# Side-chain swaps in a minibinder against Stn1

The target is the CST complex subunit Stn1 N-terminal domain-containing protein from Herpotrichiellaceae.

Target sequence: MTGGGPSGPVPSRLVFIHEIPSLPAASKVRLLGCIVRYDAIKGQILVEHAYPRSASPIPRLWVDINLVLENAKPSLLEPGTWINAIGYTRPSGWQTGGKSGKKPQDLYETVFLQAVLIWDATAVRIEDYEDILEEQRRVRRQLKSDRNSSQNDFQRALTMRHRQQDAAPIDTYFEV

Starting binder sequence: NDDDEELSPEELRKVIEKLFEEKGLPPEIKADILGLAYLLIEAGKVKKVKKLKRIVKAFPSKNPQDVLDAARDIR

Predicted structure:
């Protein structure tokens, strides 16, 4: 099954790790992260990206790499390595209370990424990456705000015209 | 030098497309960055070639080909 138009696959959405828990299930995303830990038994890596700088704890995400493990060089999976990942968000098994009934303490326990592609991000200029991605987020918020404001302004203008017509003198002839 | 010249949105789109054409990048990886660049151009946030080059450098094109070629090279 091909996604998107006839000429190519469905584009992933470039997001920060901190945005992942707020996305709809099965969202196709692209992200940047630094490997903290590799669980070879489950075929999963825990990645983090400390952005925004105020985020506490540091945003983290489990990434299931079983689909790409044959092609991943071992050095790519070492802690401290920066990687790019494209994949689909999936709910974790902790969504409804878990085995212990204990709530997850961190957001990375509620969702994981099923990776379809990972690759080295050593060449990434992280500050530029962060600035450009934040600029995209601002543009998307601005476009949404502008659309809502235009609709609100149009509705207000219609309401104000009705009020002005009702409160203003009759501009028709003095027929009475 | 020319990197500081302001260009029209159409000219900027052609520049970013040309910058990626030479890389031979897989369509999936290229589409993400092109989409981001188009959005920023449309919003007036990219007006110069130097910012397009900054975008290209901020998102690595370094050899993801090995992973995608392995998936594609099945005959």

Nothing here is measured; every structure and outcome is a computed prediction.

## Trial 1: Asp32Tyr + Asp66Trp

The binder's Asp32, in helix 2, hydrogen-bonds to target Ser12 and rests against Arg30, while its loop residue Asp66 grazes target Lys73. What happens when both become aromatic?

Predicted affinity falls sharply, and the starting design remains the parent, the best so far. No reliable bound arrangement emerges. Tyrosine plausibly cannot replace aspartate's compact hydrogen bonds, though either swap could be responsible.

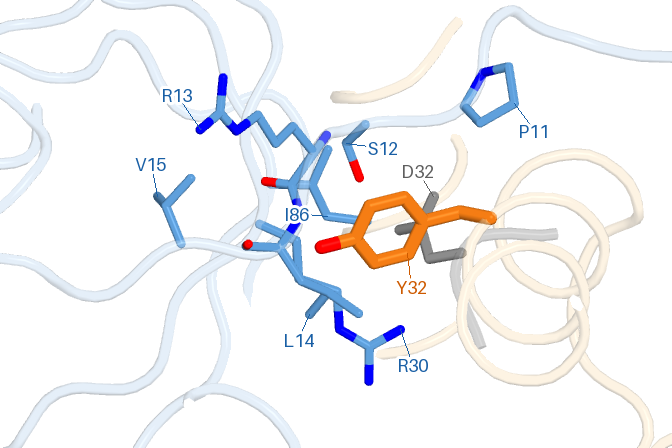
Asp32Tyr overlaid on the parent's pose near target Ser12 and Arg30, with the old side chain gray, the new one orange and target residues blue. Here and below, any dashes link polar atoms that lie close in one sampled model; only those that persist from model to model count as bonds in the text.

## Trial 2: Ile55Leu

Ile55, in binder helix 3, leans on target Ile132. Does changing it to its isomer, leucine, matter?

It does: predicted affinity falls steeply, and the parent stays. The binder can no longer be placed with confidence, leaving no contacts to explain why so small a change costs so much here.

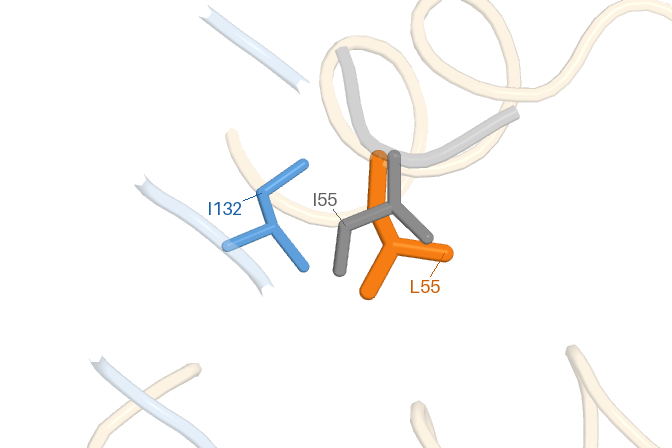
Ile55Leu beside target Ile132.

## Trial 3: Arg54Lys + Ser61Pro

In helix 3, binder Arg54 forms salt bridges with target Asp128 and Asp131; the binder's loop residue Ser61 has no steady partner. How do lysine and proline fare in their places?

Predicted affinity rises, and both swaps carry forward. Lys54 gives up the bridges and lies against target Asp128 and Ile132, while Pro61 brushes target Trp119. Binder Pro60 gains a backbone hydrogen bond to target Arg30, and binder Lys62 meets Trp119. Proline may be shaping the loop favorably, but neither swap is tested alone.

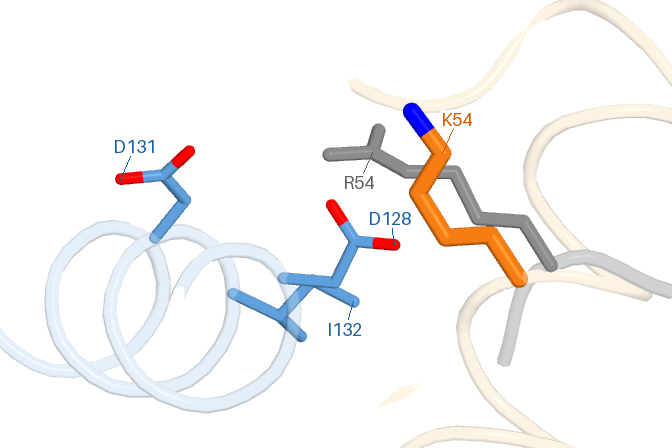
Arg54Lys with target Asp128, Asp131 and Ile132.

## Trial 4: Ala58Val + Lys62Arg

Binder Ala58, in helix 3, touches target Asp128 and Tyr129. In the following loop, Lys62 contacts target Leu117 and Trp119 and hydrogen-bonds to the Ile118 backbone. What comes of enlarging both?

The pair is dropped, because predicted affinity falls. Val58 additionally reaches target Ile132, but Arg62 lacks the hydrogen bond, the binder shifts, and its Leu36 leaves Ile132. These losses may outweigh the added contact.

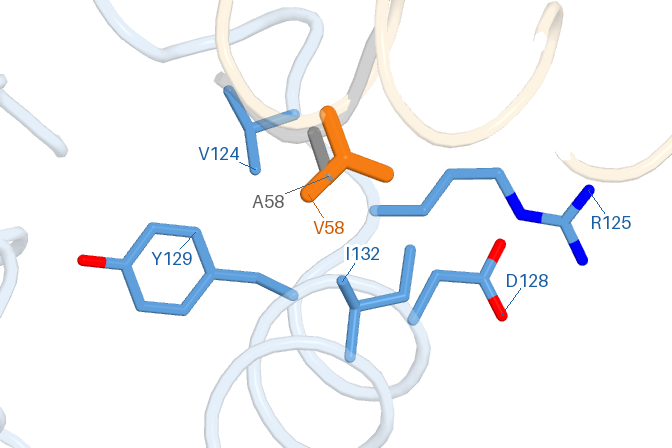
Ala58Val near target Asp128, Tyr129 and Ile132.

## Trial 5: Gln65Pro

Gln65 sits in a binder loop, with no lasting target contact. What does proline do there?

It makes predicted affinity rise, and joins the parent. Pro65 has no steady partner either, but the binder repositions and its Phe59 gains a backbone hydrogen bond to target Arg30. Proline restricts backbone rotation, so the benefit probably comes indirectly, through the loop's shape.

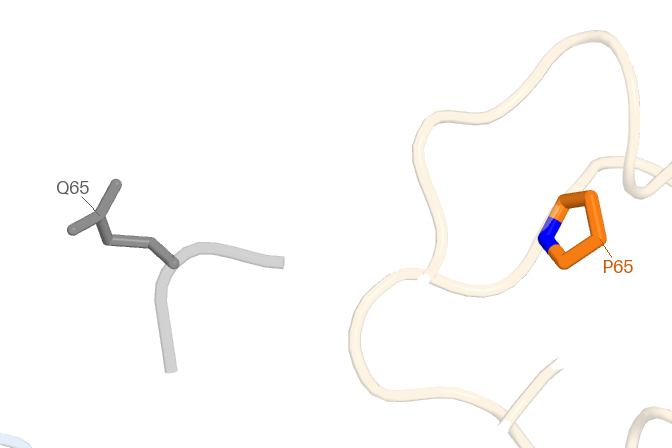
Gln65Pro, with the old binder overlaid on the new pose and no target residue near enough to draw.

## Trial 6: Ile33Asn + Ala58Ile

Binder Ile33, in helix 2, only skims target Arg30, and binder Ala58 sits against target Asp128 and Tyr129. What if the first turns polar and the second grows?

A large fall in predicted affinity leaves the parent in place. Asn33 hydrogen-bonds to Arg30 and Ile58 reaches target Ile132. However, the binder moves, and its Phe59 loses both Ile132 and the backbone bond to Arg30. The new contacts seem to displace more valuable ones, though the blame cannot be divided.

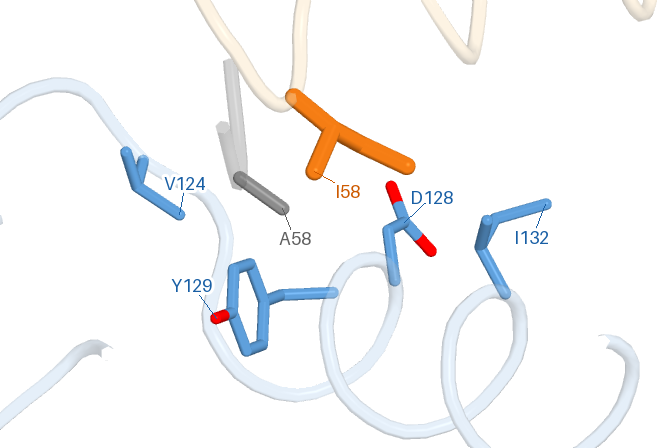
Ala58Ile among target Val124, Asp128, Tyr129 and Ile132.

## Trial 7: Ala58Leu + Phe59Ile

Beside binder Ala58, which touches target Asp128 and Tyr129, Phe59 nestles among target Leu14, Tyr129, Ile132 and Leu133. How do two branched side chains compare at this end of helix 3?

Predicted affinity falls a long way, and neither is kept. In a shifted pose, Leu58 touches Tyr129 and takes over the backbone bond to target Arg30, which Ile59 merely grazes. The likely cost is leaving bare much of the hydrophobic patch that the ring covered.

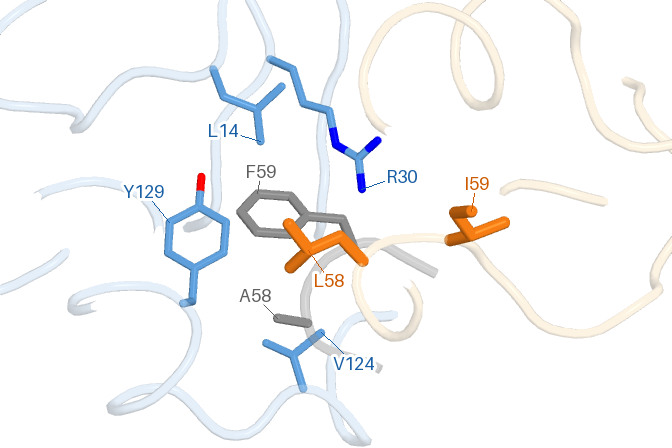
Ala58Leu + Phe59Ile near target Leu14, Arg30 and Tyr129, with the old binder overlaid on the new pose.

## Trial 8: Pro60Gly

The binder's loop residue Pro60 touches target Val124 and makes backbone hydrogen bonds to Arg30 and Trp119. What follows when rigid proline becomes flexible glycine?

Predicted affinity rises, giving a new parent. Gly60 itself makes only faint contact, but binder Asp32 gains a salt bridge to target Arg30 and contact with Leu14. A freer backbone may let this charge pair settle together.

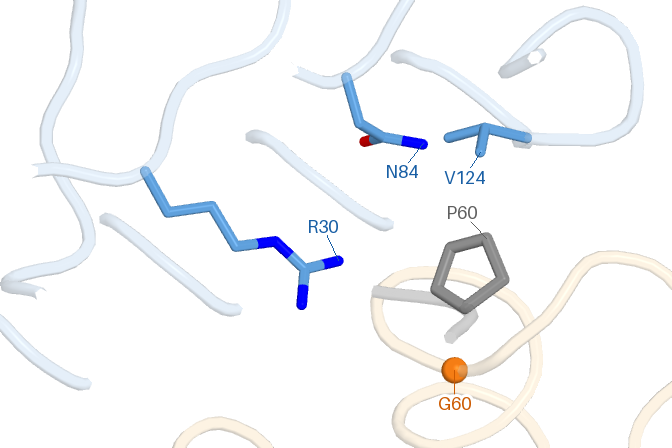
Pro60Gly with target Arg30, Asn84 and Val124.

## Trial 9: Lys54Asn

Binder Lys54 now lies just within reach of target Asp128 and Ile132. Does a shorter, neutral asparagine make a difference?

Predicted affinity holds about level, so the parent keeps lysine. Asn54 only brushes Ile132. Presumably such light contacts leave little to lose.

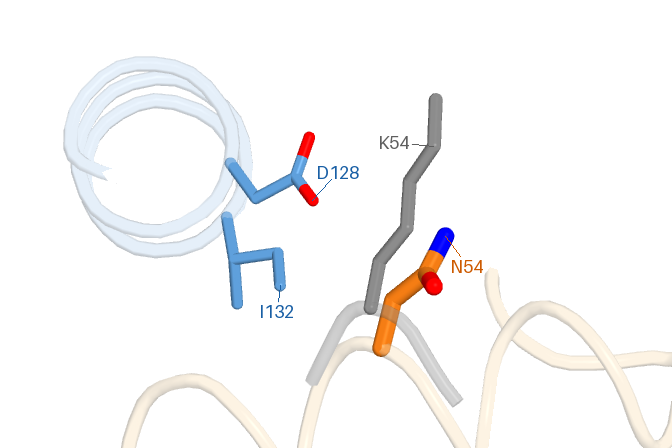
Lys54Asn beside target Asp128 and Ile132.

## Trial 10: Leu36Lys

Leu36, in binder helix 2, presses against target Ile132 and Gln136. How is a positive charge received here?

Poorly: predicted affinity falls sharply, and leucine stays. Lys36 finds hydrogen bonds to target Ser12 and Gln136 but leaves Ile132, and binder Asp32 stops packing against target Leu14 and Arg30. The new bonds probably cannot repay the cost of drawing a charge out of water into partly hydrophobic surroundings near positive Arg30.

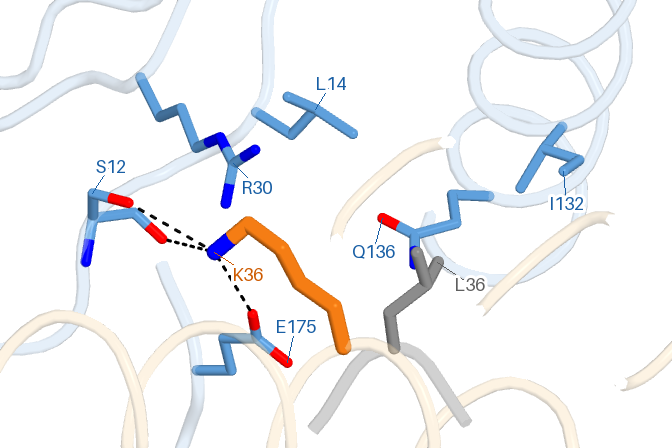
Leu36Lys among target Ser12, Leu14, Arg30, Ile132 and Gln136.

## Trial 11: Phe59Gln + Gly60Tyr

Binder Phe59 contacts target Leu14, Arg30, Tyr129 and Ile132, while neighboring Gly60 skims target Arg30 and Trp119. What if the aromatic ring moves one position along, leaving glutamine behind?

Predicted affinity falls heavily, and the parent stands. There is no dependable pose to inspect. As in trial 7, losing phenylalanine is a reasonable suspect, although tyrosine could also crowd the loop.

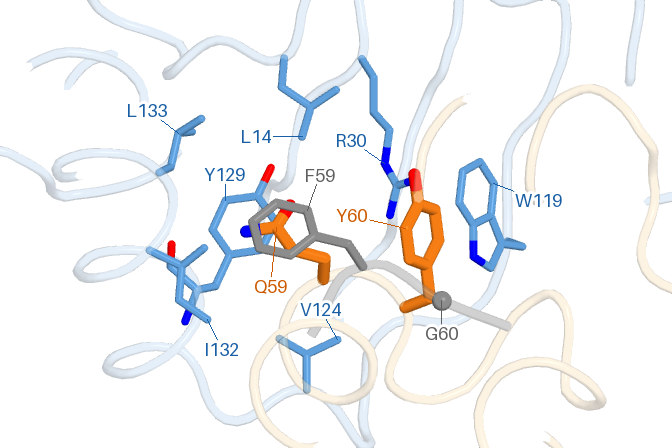
Phe59Gln + Gly60Tyr overlaid on the parent's pose, near target Leu14, Arg30, Trp119 and Tyr129.

## Trial 12: Phe20Ala + Ile55Leu + Ala58Ile

Binder Phe20, in helix 1, has no steady target contact; binder Ile55 touches target Ile132, and binder Ala58 touches target Tyr129. What do three swaps together bring?

They bring a rise in predicted affinity, and all carry forward. Ala20 stays off the interface, Leu55 keeps Ile132, and Ile58 covers target Asp128 and Tyr129. Binder Glu28 and Pro61 gain packing against target Leu117 and Trp119, respectively.

Ile55Leu and Ala58Ile both appeared in earlier steep losses, so their effects evidently depend on context. Removing the Phe20 ring might let the helices repack, but the parent has also changed since then, and the contacts do not settle the cause.

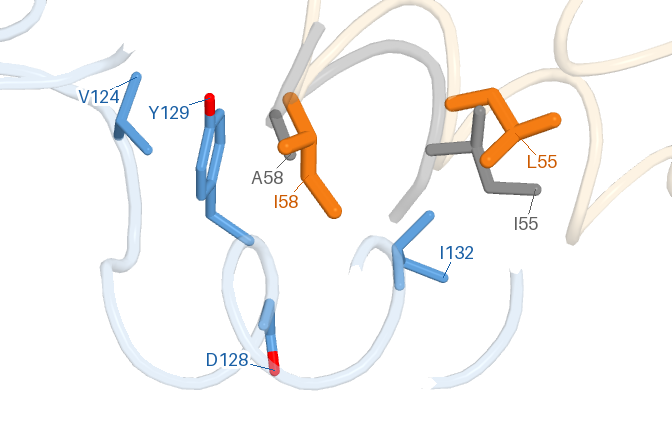
Ile55Leu + Ala58Ile with target Asp128, Tyr129 and Ile132.

## Trial 13: Glu28Gly + Leu39Ala + Lys45Gln

On helix 2, binder Glu28 forms a salt bridge with target Lys28 and touches Pro9 and Leu117, while binder Leu39 meets target Val139 and Arg140. The binder's loop residue Lys45 lies against target Glu135 and Val139. What does trimming all three do?

Predicted affinity falls far below the parent's, and the swaps are discarded. None of the new residues holds a steady contact, and the binder shifts. The original side chains probably help secure both ends of helix 2, though their separate shares are unknown.

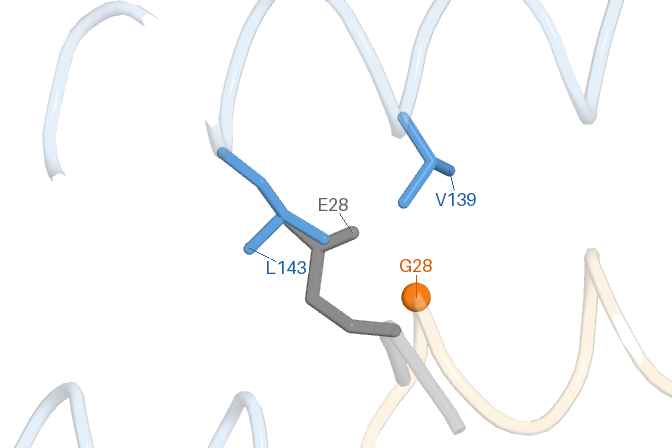
Glu28Gly, with the old binder overlaid on the new pose and target Val139 and Leu143 drawn.

## Trial 14: Glu28Leu + Ala31Leu + Asp32Val

Along binder helix 2, Glu28 pairs with target Lys28, Ala31 touches target Pro11, and Asp32 bonds to target Ser12 and Arg30. How does a more hydrophobic face perform?

The fall in predicted affinity is large, so the parent is unchanged. Leu28 contacts target Lys28 and Ile86, Leu31 target Val176, and Val32 target Arg30. Both salt bridges and the Ser12 hydrogen bonds vanish, suggesting that nonpolar contact cannot substitute for acidic partners here.

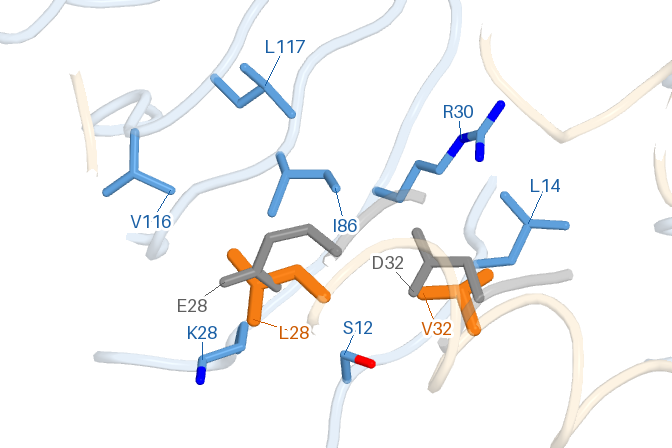
Glu28Leu + Asp32Val near target Ser12, Lys28, Arg30 and Ile86.

## Trial 15: Leu39Phe

Binder Leu39 rests on Val139 and Arg140 of a target helix. What does a broader, aromatic side chain change?

Predicted affinity is essentially unmoved, and leucine is retained. Phe39 adds target Gln136 and Leu143, while binder Leu40 loses target Glu135. The gain and loss may cancel.

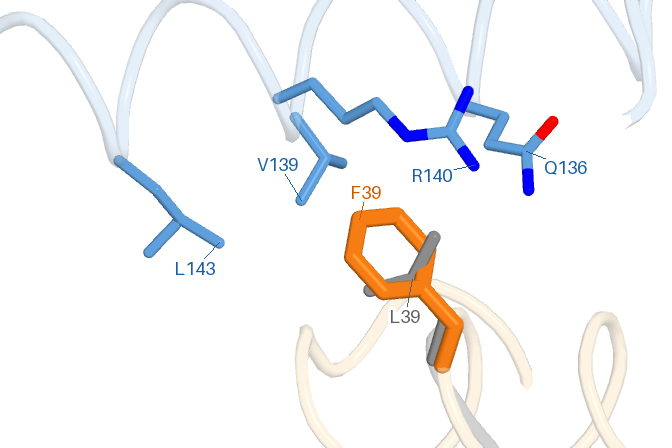
Leu39Phe with target Gln136, Val139, Arg140 and Leu143.

## What this target wants from a binder

The best design comes from trial 12, with predicted affinity far above the start. It carries Phe20Ala + Arg54Lys + Ile55Leu + Ala58Ile + Pro60Gly + Ser61Pro + Gln65Pro.

Final binder sequence: NDDDEELSPEELRKVIEKLAEEKGLPPEIKADILGLAYLLIEAGKVKKVKKLKKLVKIFGPKNPPDVLDAARDIR

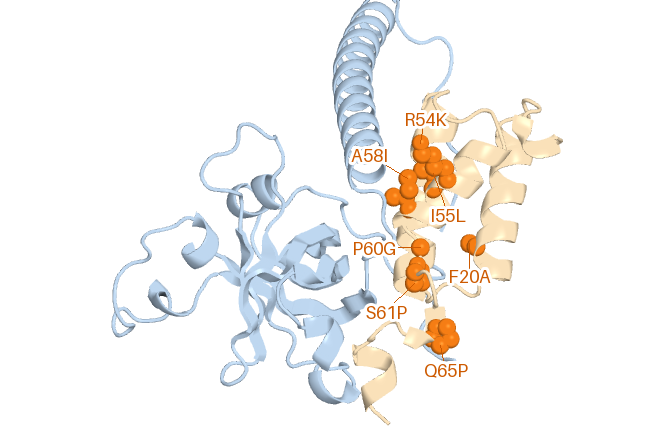
The final complex, with the target pale blue, the binder pale orange and side chains that differ from the start as orange spheres.

The predictions favor a hydrophobic anchor alongside matched charges. Binder Phe59 covers target Leu14, Tyr129 and Ile132, with its backbone bonded to Arg30. Acidic side chains at binder positions 28 and 32 pair with target Lys28 and Arg30, the latter also bonding to Ser12. Along the target helix bearing Gln136 and Val139, the binder does well with leucine at 36 and either leucine or phenylalanine at 39.

In the binder's loop, the predictions prefer glycine at 60 and proline at 65, apparently for backbone shape, and accommodate proline at 61. Position 54 accepts lysine or asparagine, whereas Leu55 and Ile58 succeed only in the combination that includes Ala20. The predictions argue against lysine at 36, and against combinations that remove the Phe59 ring, replace the helix 2 acids with hydrophobic residues, or shorten positions 28, 39 and 45 together.